The target is a YbaB/EbfC family nucleoid-associated protein from Thermoplasmata.

Target sequence: MGLMDQLKQGFDKVDDKLGTVVDGGRAEVDINKEEVKIVENTRDIGKKMVEAMDNGLTVEDESIKELYNKILESRKKIEELKGQQEEYKKKLNE

Starting minibinder sequence: GKKVSREELREVLRVIVRRILSRVFPDLPDDDLDEAVDIVAERLSKKIPGGLTVEQILNLLLDYNFFKAFVSLARKFIERKKAKKRGKKKRG

Co-folded model of the target and the binder:
Amino acid sequence: MGLMDQLKQGFDKVDDKLGTVVDGGRAEVDINKEEVKIVENTRDIGKKMVEAMDNGLTVEDESIKELYNKILESRKKIEELKGQQEEYKKKLNE
Amino acid sequence: GKKVSREELREVLRVIVRRILSRVFPDLPDDDLDEAVDIVAERLSKKIPGGLTVEQILNLLLDYNFFKAFVSLARKFIERKKAKKRGKKKRG
């Protein structure tokens, strides 16, 4: 029996586990993408605030509110993805 | 199960890692995917002891914490390539 046959048999035996691992990996990647969005949106808020202060303007801007809402959306998605990862971790450890 | 030789280990790892990474990064071009697979498989071949069966190797790679580590390695490599494409910052 060759290595490819052993791999086929191994993959067949762990198909559900493999699917769970892949789903966990996708969730990890998506969490990272959302974390980057938070960093970028937070940085953009800071840039707008510094620019306003430099020009003697008050900090009041619908675009800052929009950026904050995007951060909240990213936070919510991260919590959902982390919840999925915990479920995948439980499945893999059963 | 038959134990995997050193020469076979790298090939076995490439097959398993490619199957996982292609599904984790479905939008990755094949050239970038294959490069990421090569990097991860090479790194894993140094961390995985010799003389394991295919089943034992699969179980190692499907352990959640071990899996996160090698997916993180692939992700970091992919992000470095995206940063280079984004633009050049250093000239001196």

All structures and binding effects described here are computed, not measured.

## Design 1

In K2->N + V12->Q + L58->E, binder K2 originally grazes target M1 and Q6, V12 meets target L3, and L58 rests on target G10 and F11. The combination is predicted to be highly detrimental to binding. No reliable complex emerges, possibly because polar groups replace two hydrophobic contacts.

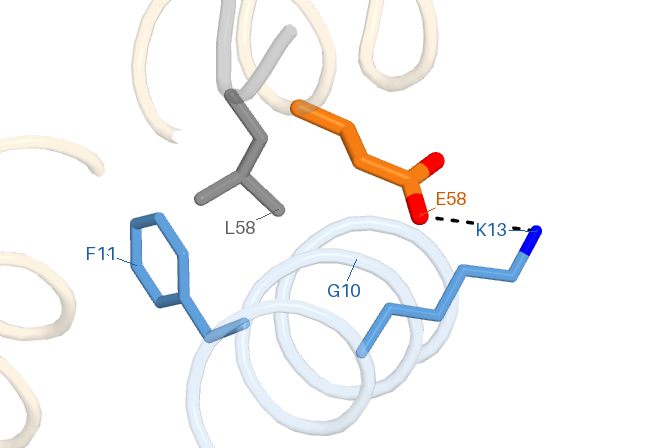
L58->E beside target G10, F11 and K13, with the old side chain gray, the new one orange and target residues blue. Here and below, any dashes link polar atoms that lie close in one sampled model; the description keeps to bonds found in a majority of the models.

## Design 2

F25->E + F67->W + R75->E changes residues lying against target V29, target V21, G24 and G25, and target N32, respectively. The variant shows essentially unchanged predicted binding. Binder E25 and W67 keep their partners while E75 shifts to target V29, suggesting some tolerance at these sites.

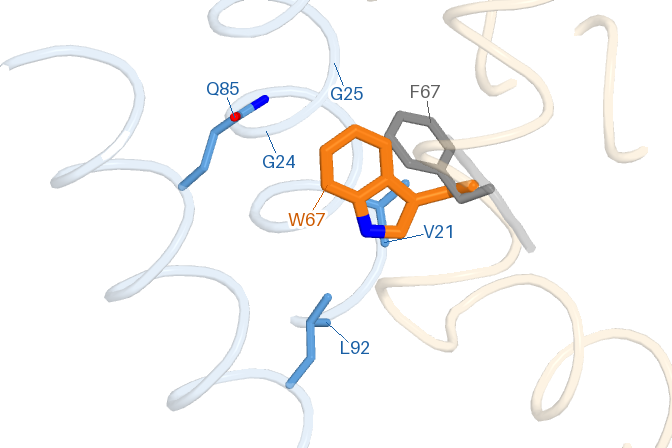
F67->W beside target V21, G24 and G25.

## Design 3

Before E8->Q + R23->K + R75->L, binder E8 touches target L3, R23 meets target V22 and makes a backbone hydrogen bond with target R26, and R75 touches target N32. Following the replacements, predicted binding is enhanced, and this becomes the running best.

Binder Q8 and K23 retain the packing, though not the hydrogen bond. L75 adds target V29, and binder S72 hydrogen-bonds to target E28. Leucine plausibly suits the nonpolar valine, but its contribution is not isolated.

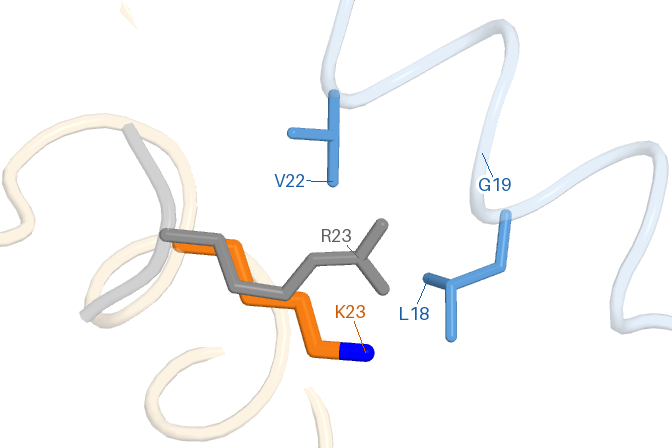
R23->K beside target L18, G19 and V22.

## Design 4

Q8->K + V15->E + L75->E alters contacts with target L3, target M4, L7 and F11, and target V29 and N32, respectively. Computed binding is down. Binder K8 disengages and E15 loses target F11, although E75 hydrogen-bonds to target N32. A carboxylate at position 15 probably suits its nonpolar surroundings poorly.

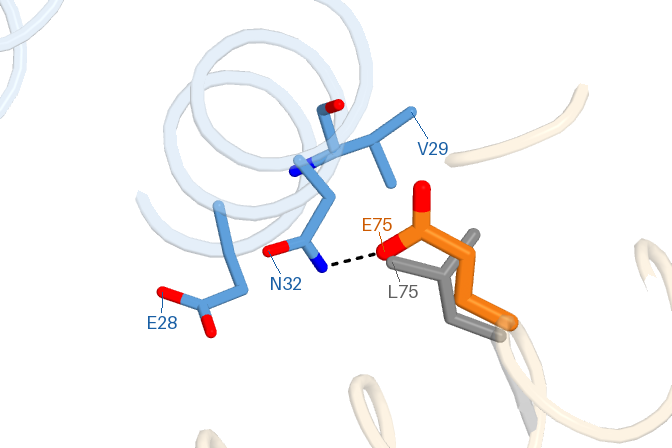
L75->E beside target E28, V29 and N32.

## Design 5

Before K2->L + V71->L + L75->Y, binder K2 makes a backbone hydrogen bond with target Q6, V71 grazes target G25, and L75 covers target V29 and N32. In silico, affinity improves over the running best, and all three replacements are carried forward.

Binder L2 adds packing against target Q6, L71 reaches target G25 and E28, and Y75 keeps both partners. Target E28 trades its hydrogen bond with binder S72 for a salt bridge with binder K68, while binder Y64 hydrogen-bonds to the backbone of target G24. The longer L71 may fill space left open by the target's glycine.

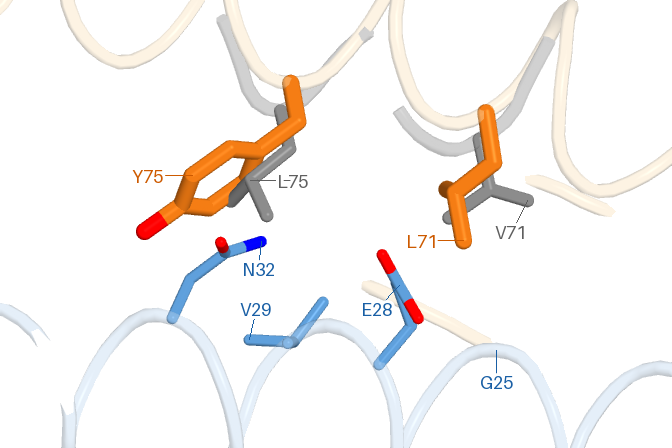
L75->Y + V71->L beside target G25, E28, V29 and N32.

## Design 6

In L60->K + L71->M + E79->N, only binder L71 has steady partners, target G25 and E28. The replacements are expected to weaken the complex greatly. M71 loses target E28, and both the binder K68 salt bridge and the binder Y64 bond to target G24 disappear. Leucine's branched shape may support this network.

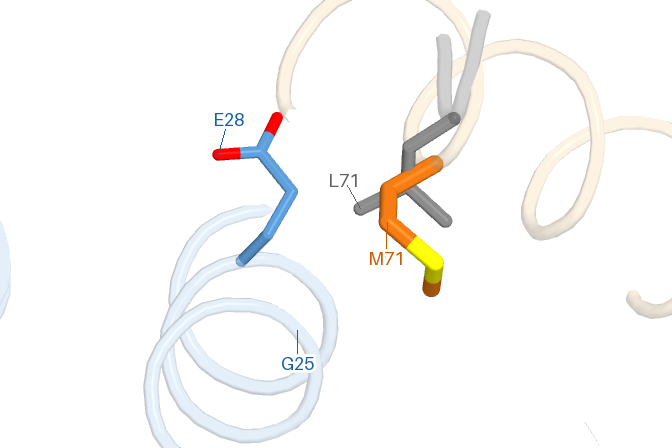
L71->M beside target G25 and E28.

## Design 7

R19->H + L71->M + E79->N repeats two of those replacements and changes binder R19, which lies on target F11. Relative to the running best, it is predicted to be strongly detrimental. Binder H19 adds target L18, but the same salt bridge and hydrogen bond vanish. This implicates the shared pair, more plausibly L71->M, since position 79 hardly reaches the target.

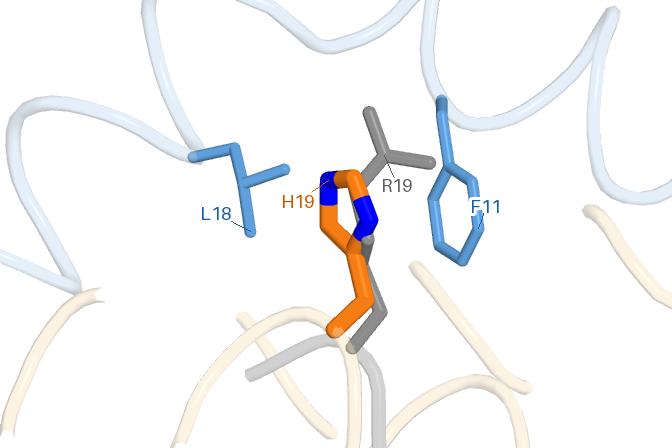
R19->H beside target F11 and L18.

## Design 8

Before E11->D + E55->R + K68->Y, binder E11 has no steady partner, E55 grazes target K13, and K68 pairs with target E28. The variant shows much poorer modelled binding. Binder Y68 hydrogen-bonds to the backbone of target V21, G24 and G25, but the salt bridge is gone and binder Y64 leaves target G24. These losses, with repulsion between binder R55 and target K13, probably outweigh the new bonds.

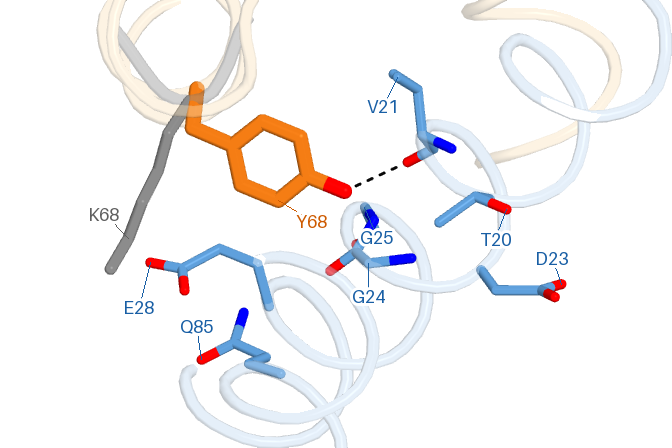
K68->Y beside target V21, G24, G25 and E28.

## Design 9

E11->W + L58->W + L62->H changes the unengaged E11 and two binder leucines: L58 on target G10, F11 and V14, and L62 on target V14, K17, L18 and V21. Following the replacements, predicted binding is sharply reduced. The binder cannot be placed reliably; tryptophan may be too bulky here and histidine too polar.

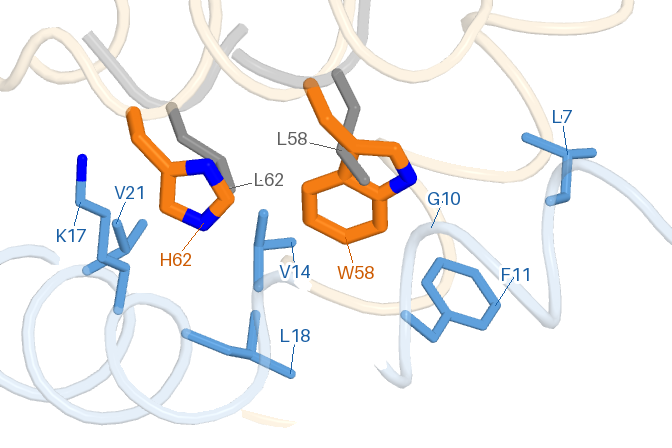
L62->H + L58->W beside target G10, F11, V14, L18 and V21.

## Design 10

L2->I + I20->V + V24->A alters contacts with target Q6, target L18, and target V22 and G25, respectively. Computed binding is far down. Binder I2 and V20 keep their partners, and binder R19 and K23 gain salt bridges to target D15. However, A24 exchanges its packing for a backbone hydrogen bond with target R26, and binder F25 and F67 lose target V29 and G25. Smaller side chains may loosen the fit.

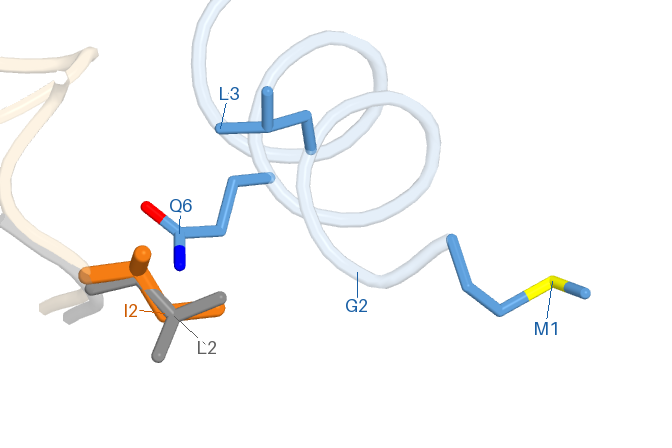
L2->I beside target G2, L3 and Q6.

## Design 11

In V12->A + I20->Y + L62->Q, binder V12 initially touches target L3, I20 meets target L18, and L62 spans target V14 to V21. In silico, affinity declines steeply. With no dependable structure, crowding by tyrosine and lost hydrophobic packing are only possible explanations.

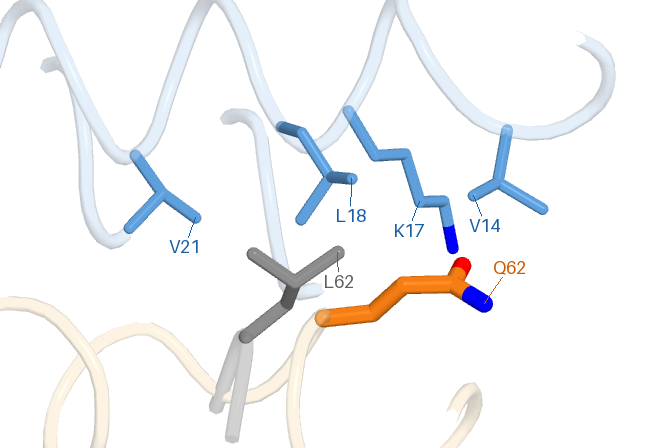
L62->Q beside target V14, K17, L18 and V21.

## Design 12

L2->Y + Q8->W + Y75->E changes the partners of target Q6, target L3, and target V29 and N32. It is expected to leave the complex about as stable. Binder Y2 loses the backbone hydrogen bond, W8 only brushes target L3, and E75 keeps its packing while hydrogen-bonding to target N32. These peripheral positions appear permissive.

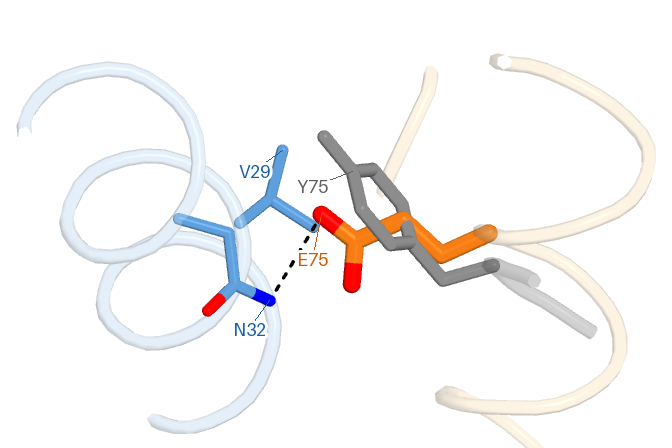
Y75->E beside target V29 and N32.

## Design 13

Before L2->P + L62->K + K68->R, binder L2 engages target Q6, L62 covers the patch around target L18, and K68 pairs with target E28. The set is predicted to be very detrimental to binding. No trustworthy arrangement is found. Charge in the hydrophobic patch is a plausible cause, though proline could also disturb the contact with target Q6.

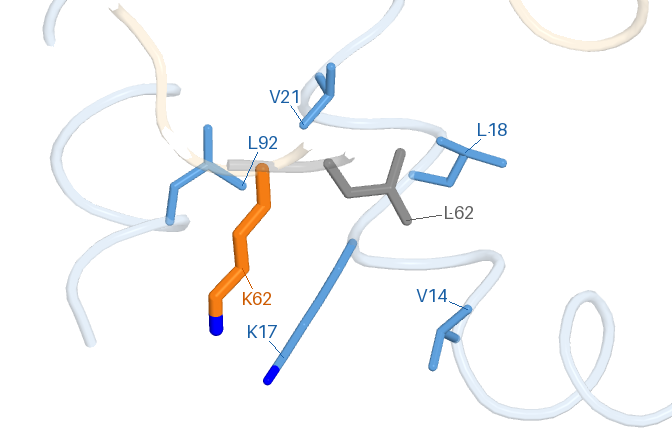
L62->K beside target V14, K17, L18 and V21.

## Design 14

In I20->V + N65->F + L71->E, binder I20 originally meets target L18, N65 grazes target K89, and L71 lies on target G25 and E28. The variant shows far poorer predicted binding. Binder V20 keeps its contact, F65 has no steady partner, and binder Y64 loses its hydrogen bonds to target G24 and Q85. Binder E71 sits near target E28, where like charges probably repel.

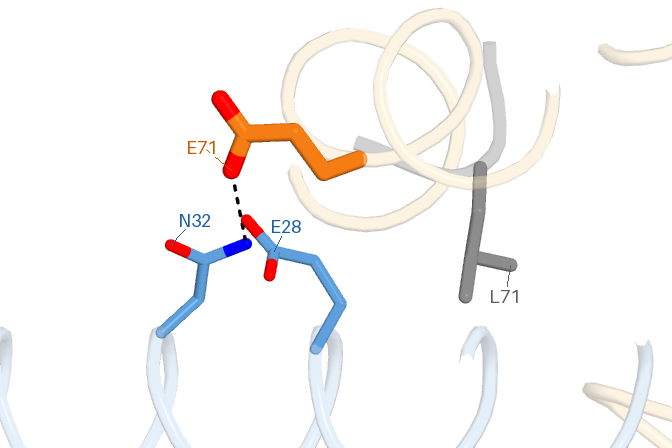
L71->E beside target E28 and N32, with the old binder superimposed on the new pose.

## Design 15

V12->A + Y64->P + K68->G changes binder V12, on target L3; Y64, which hydrogen-bonds to target G24 and Q85 and rests against target K89 and L92; and K68, paired with target E28. Following the replacements, modelled binding is greatly reduced. Binder A12 shifts to target L7, P64 retains only target K89 and L92, and G68 disengages. The missing polar bonds probably contribute, and proline and glycine may destabilize the binder's fourth helix.

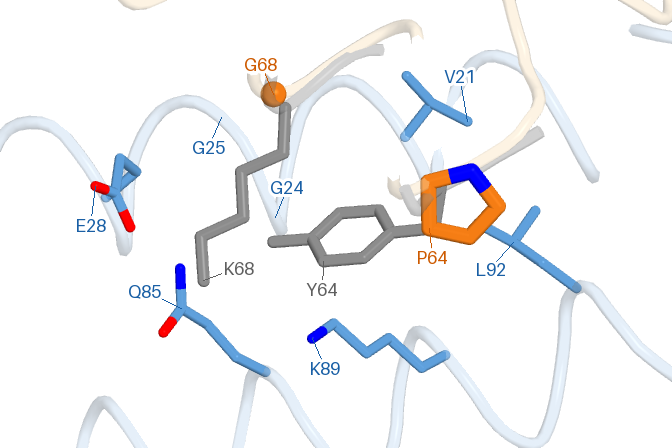
Y64->P + K68->G beside target G24, E28, Q85, K89 and L92.

## Design 16

Before G1->S + L2->K + L58->I, binder G1 grazes target Q6, L2 bonds to it, and L58 covers target G10, F11 and V14. Computed binding is roughly flat. Binder S1 and K2 only brush target Q6, and I58 keeps target G10 and F11 but not V14. A similarly sized aliphatic residue seems sufficient at position 58.

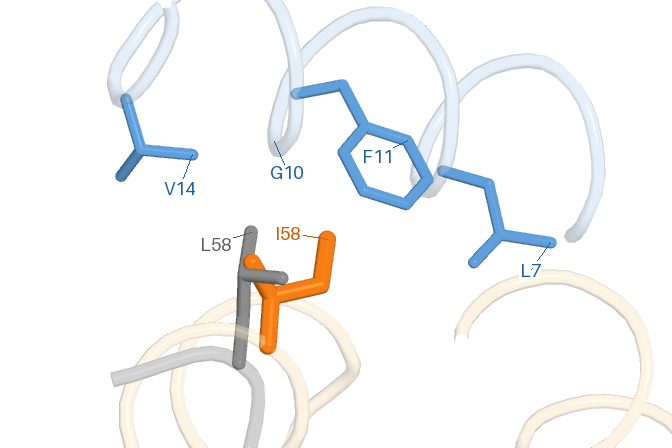
L58->I beside target L7, G10, F11 and V14.

## Design 17

V12->M + I16->Y + V54->R alters contacts with target L3, target L7 and F11, and target L3, Q6 and L7, respectively. In silico, affinity falls far below the running best. The binding geometry is unresolved; this largely nonpolar cluster may not accommodate the added bulk and charge.

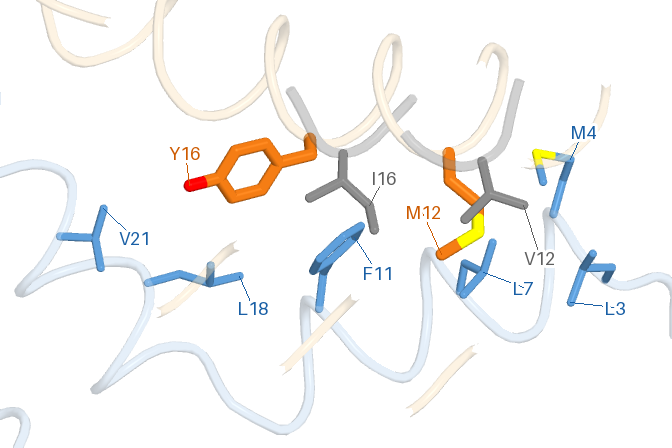
I16->Y + V12->M beside target L3, M4, L7 and F11.

## Design 18

In K23->V + F25->W + Y75->H, binder K23 initially engages target V22 and R26, F25 meets target V29, and Y75 covers target V29 and N32. The set is expected to weaken the complex substantially. Binder V23 and W25 keep their contacts, while H75 loses target V29 and hydrogen-bonds to target N32. These modest changes do not explain so large a decline.

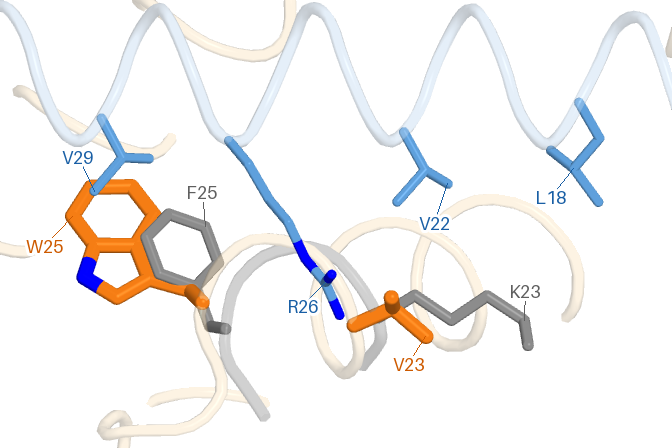
K23->V + F25->W beside target V22, R26 and V29.

## Design 19

Before E11->I + I16->R + P26->Q, binder E11 is unengaged, I16 lies against target L7 and F11, and P26 grazes target R26. The combination is predicted to be severely detrimental to binding. No reliable complex results, perhaps because arginine brings charge into a hydrophobic site.

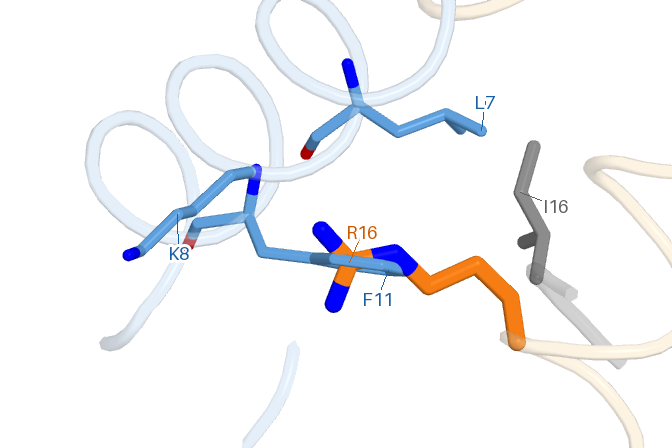
I16->R beside target L7, K8 and F11, with the variant superimposed on the earlier design's pose.

## Overall best and target preferences

The overall best is design 5, which carries K2->L + E8->Q + R23->K + V71->L + R75->Y relative to the start. It is predicted to bind far better than the starting binder, and its interface is modelled with confidence.

Final sequence: GLKVSREQLREVLRVIVRRILSKVFPDLPDDDLDEAVDIVAERLSKKIPGGLTVEQILNLLLDYNFFKAFLSLAYKFIERKKAKKRGKKKRG

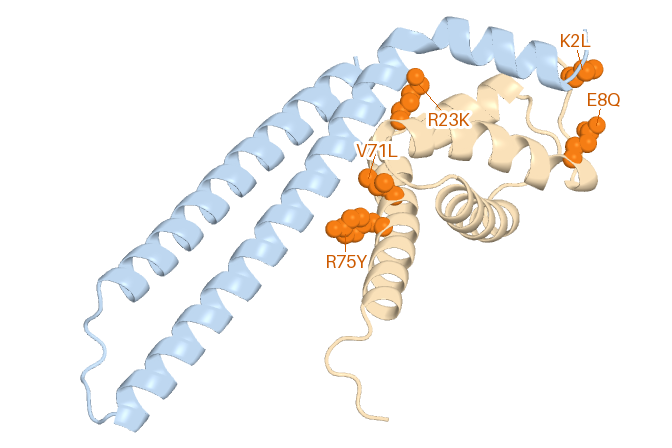
The final complex, with the target pale blue, the binder pale orange and side chains that differ from the start as orange spheres.

The predictions favor a binder that covers the hydrophobic stripe of target L3, L7, F11, V14, L18, V21 and V22 with aliphatic side chains, here binder V12, V15, I16, I20, V24, V54, L58 and L62. Isoleucine also serves at position 58. Because replacements always come in groups, each positional preference is an inference.

Around target G24, G25 and E28, the predictions favor a hydrogen-bonding tyrosine at binder position 64, an aromatic ring at 67, a salt-bridging lysine at 68 and leucine at 71. Binder positions 2, 8 and 75 accept more varied chemistry.

They disfavor charge, polarity or marked size changes along the hydrophobic stripe, like charges facing target K13 or E28, and helix breakers at binder positions 64 and 68. New hydrogen bonds or salt bridges do not ensure better predicted binding when existing packing is lost.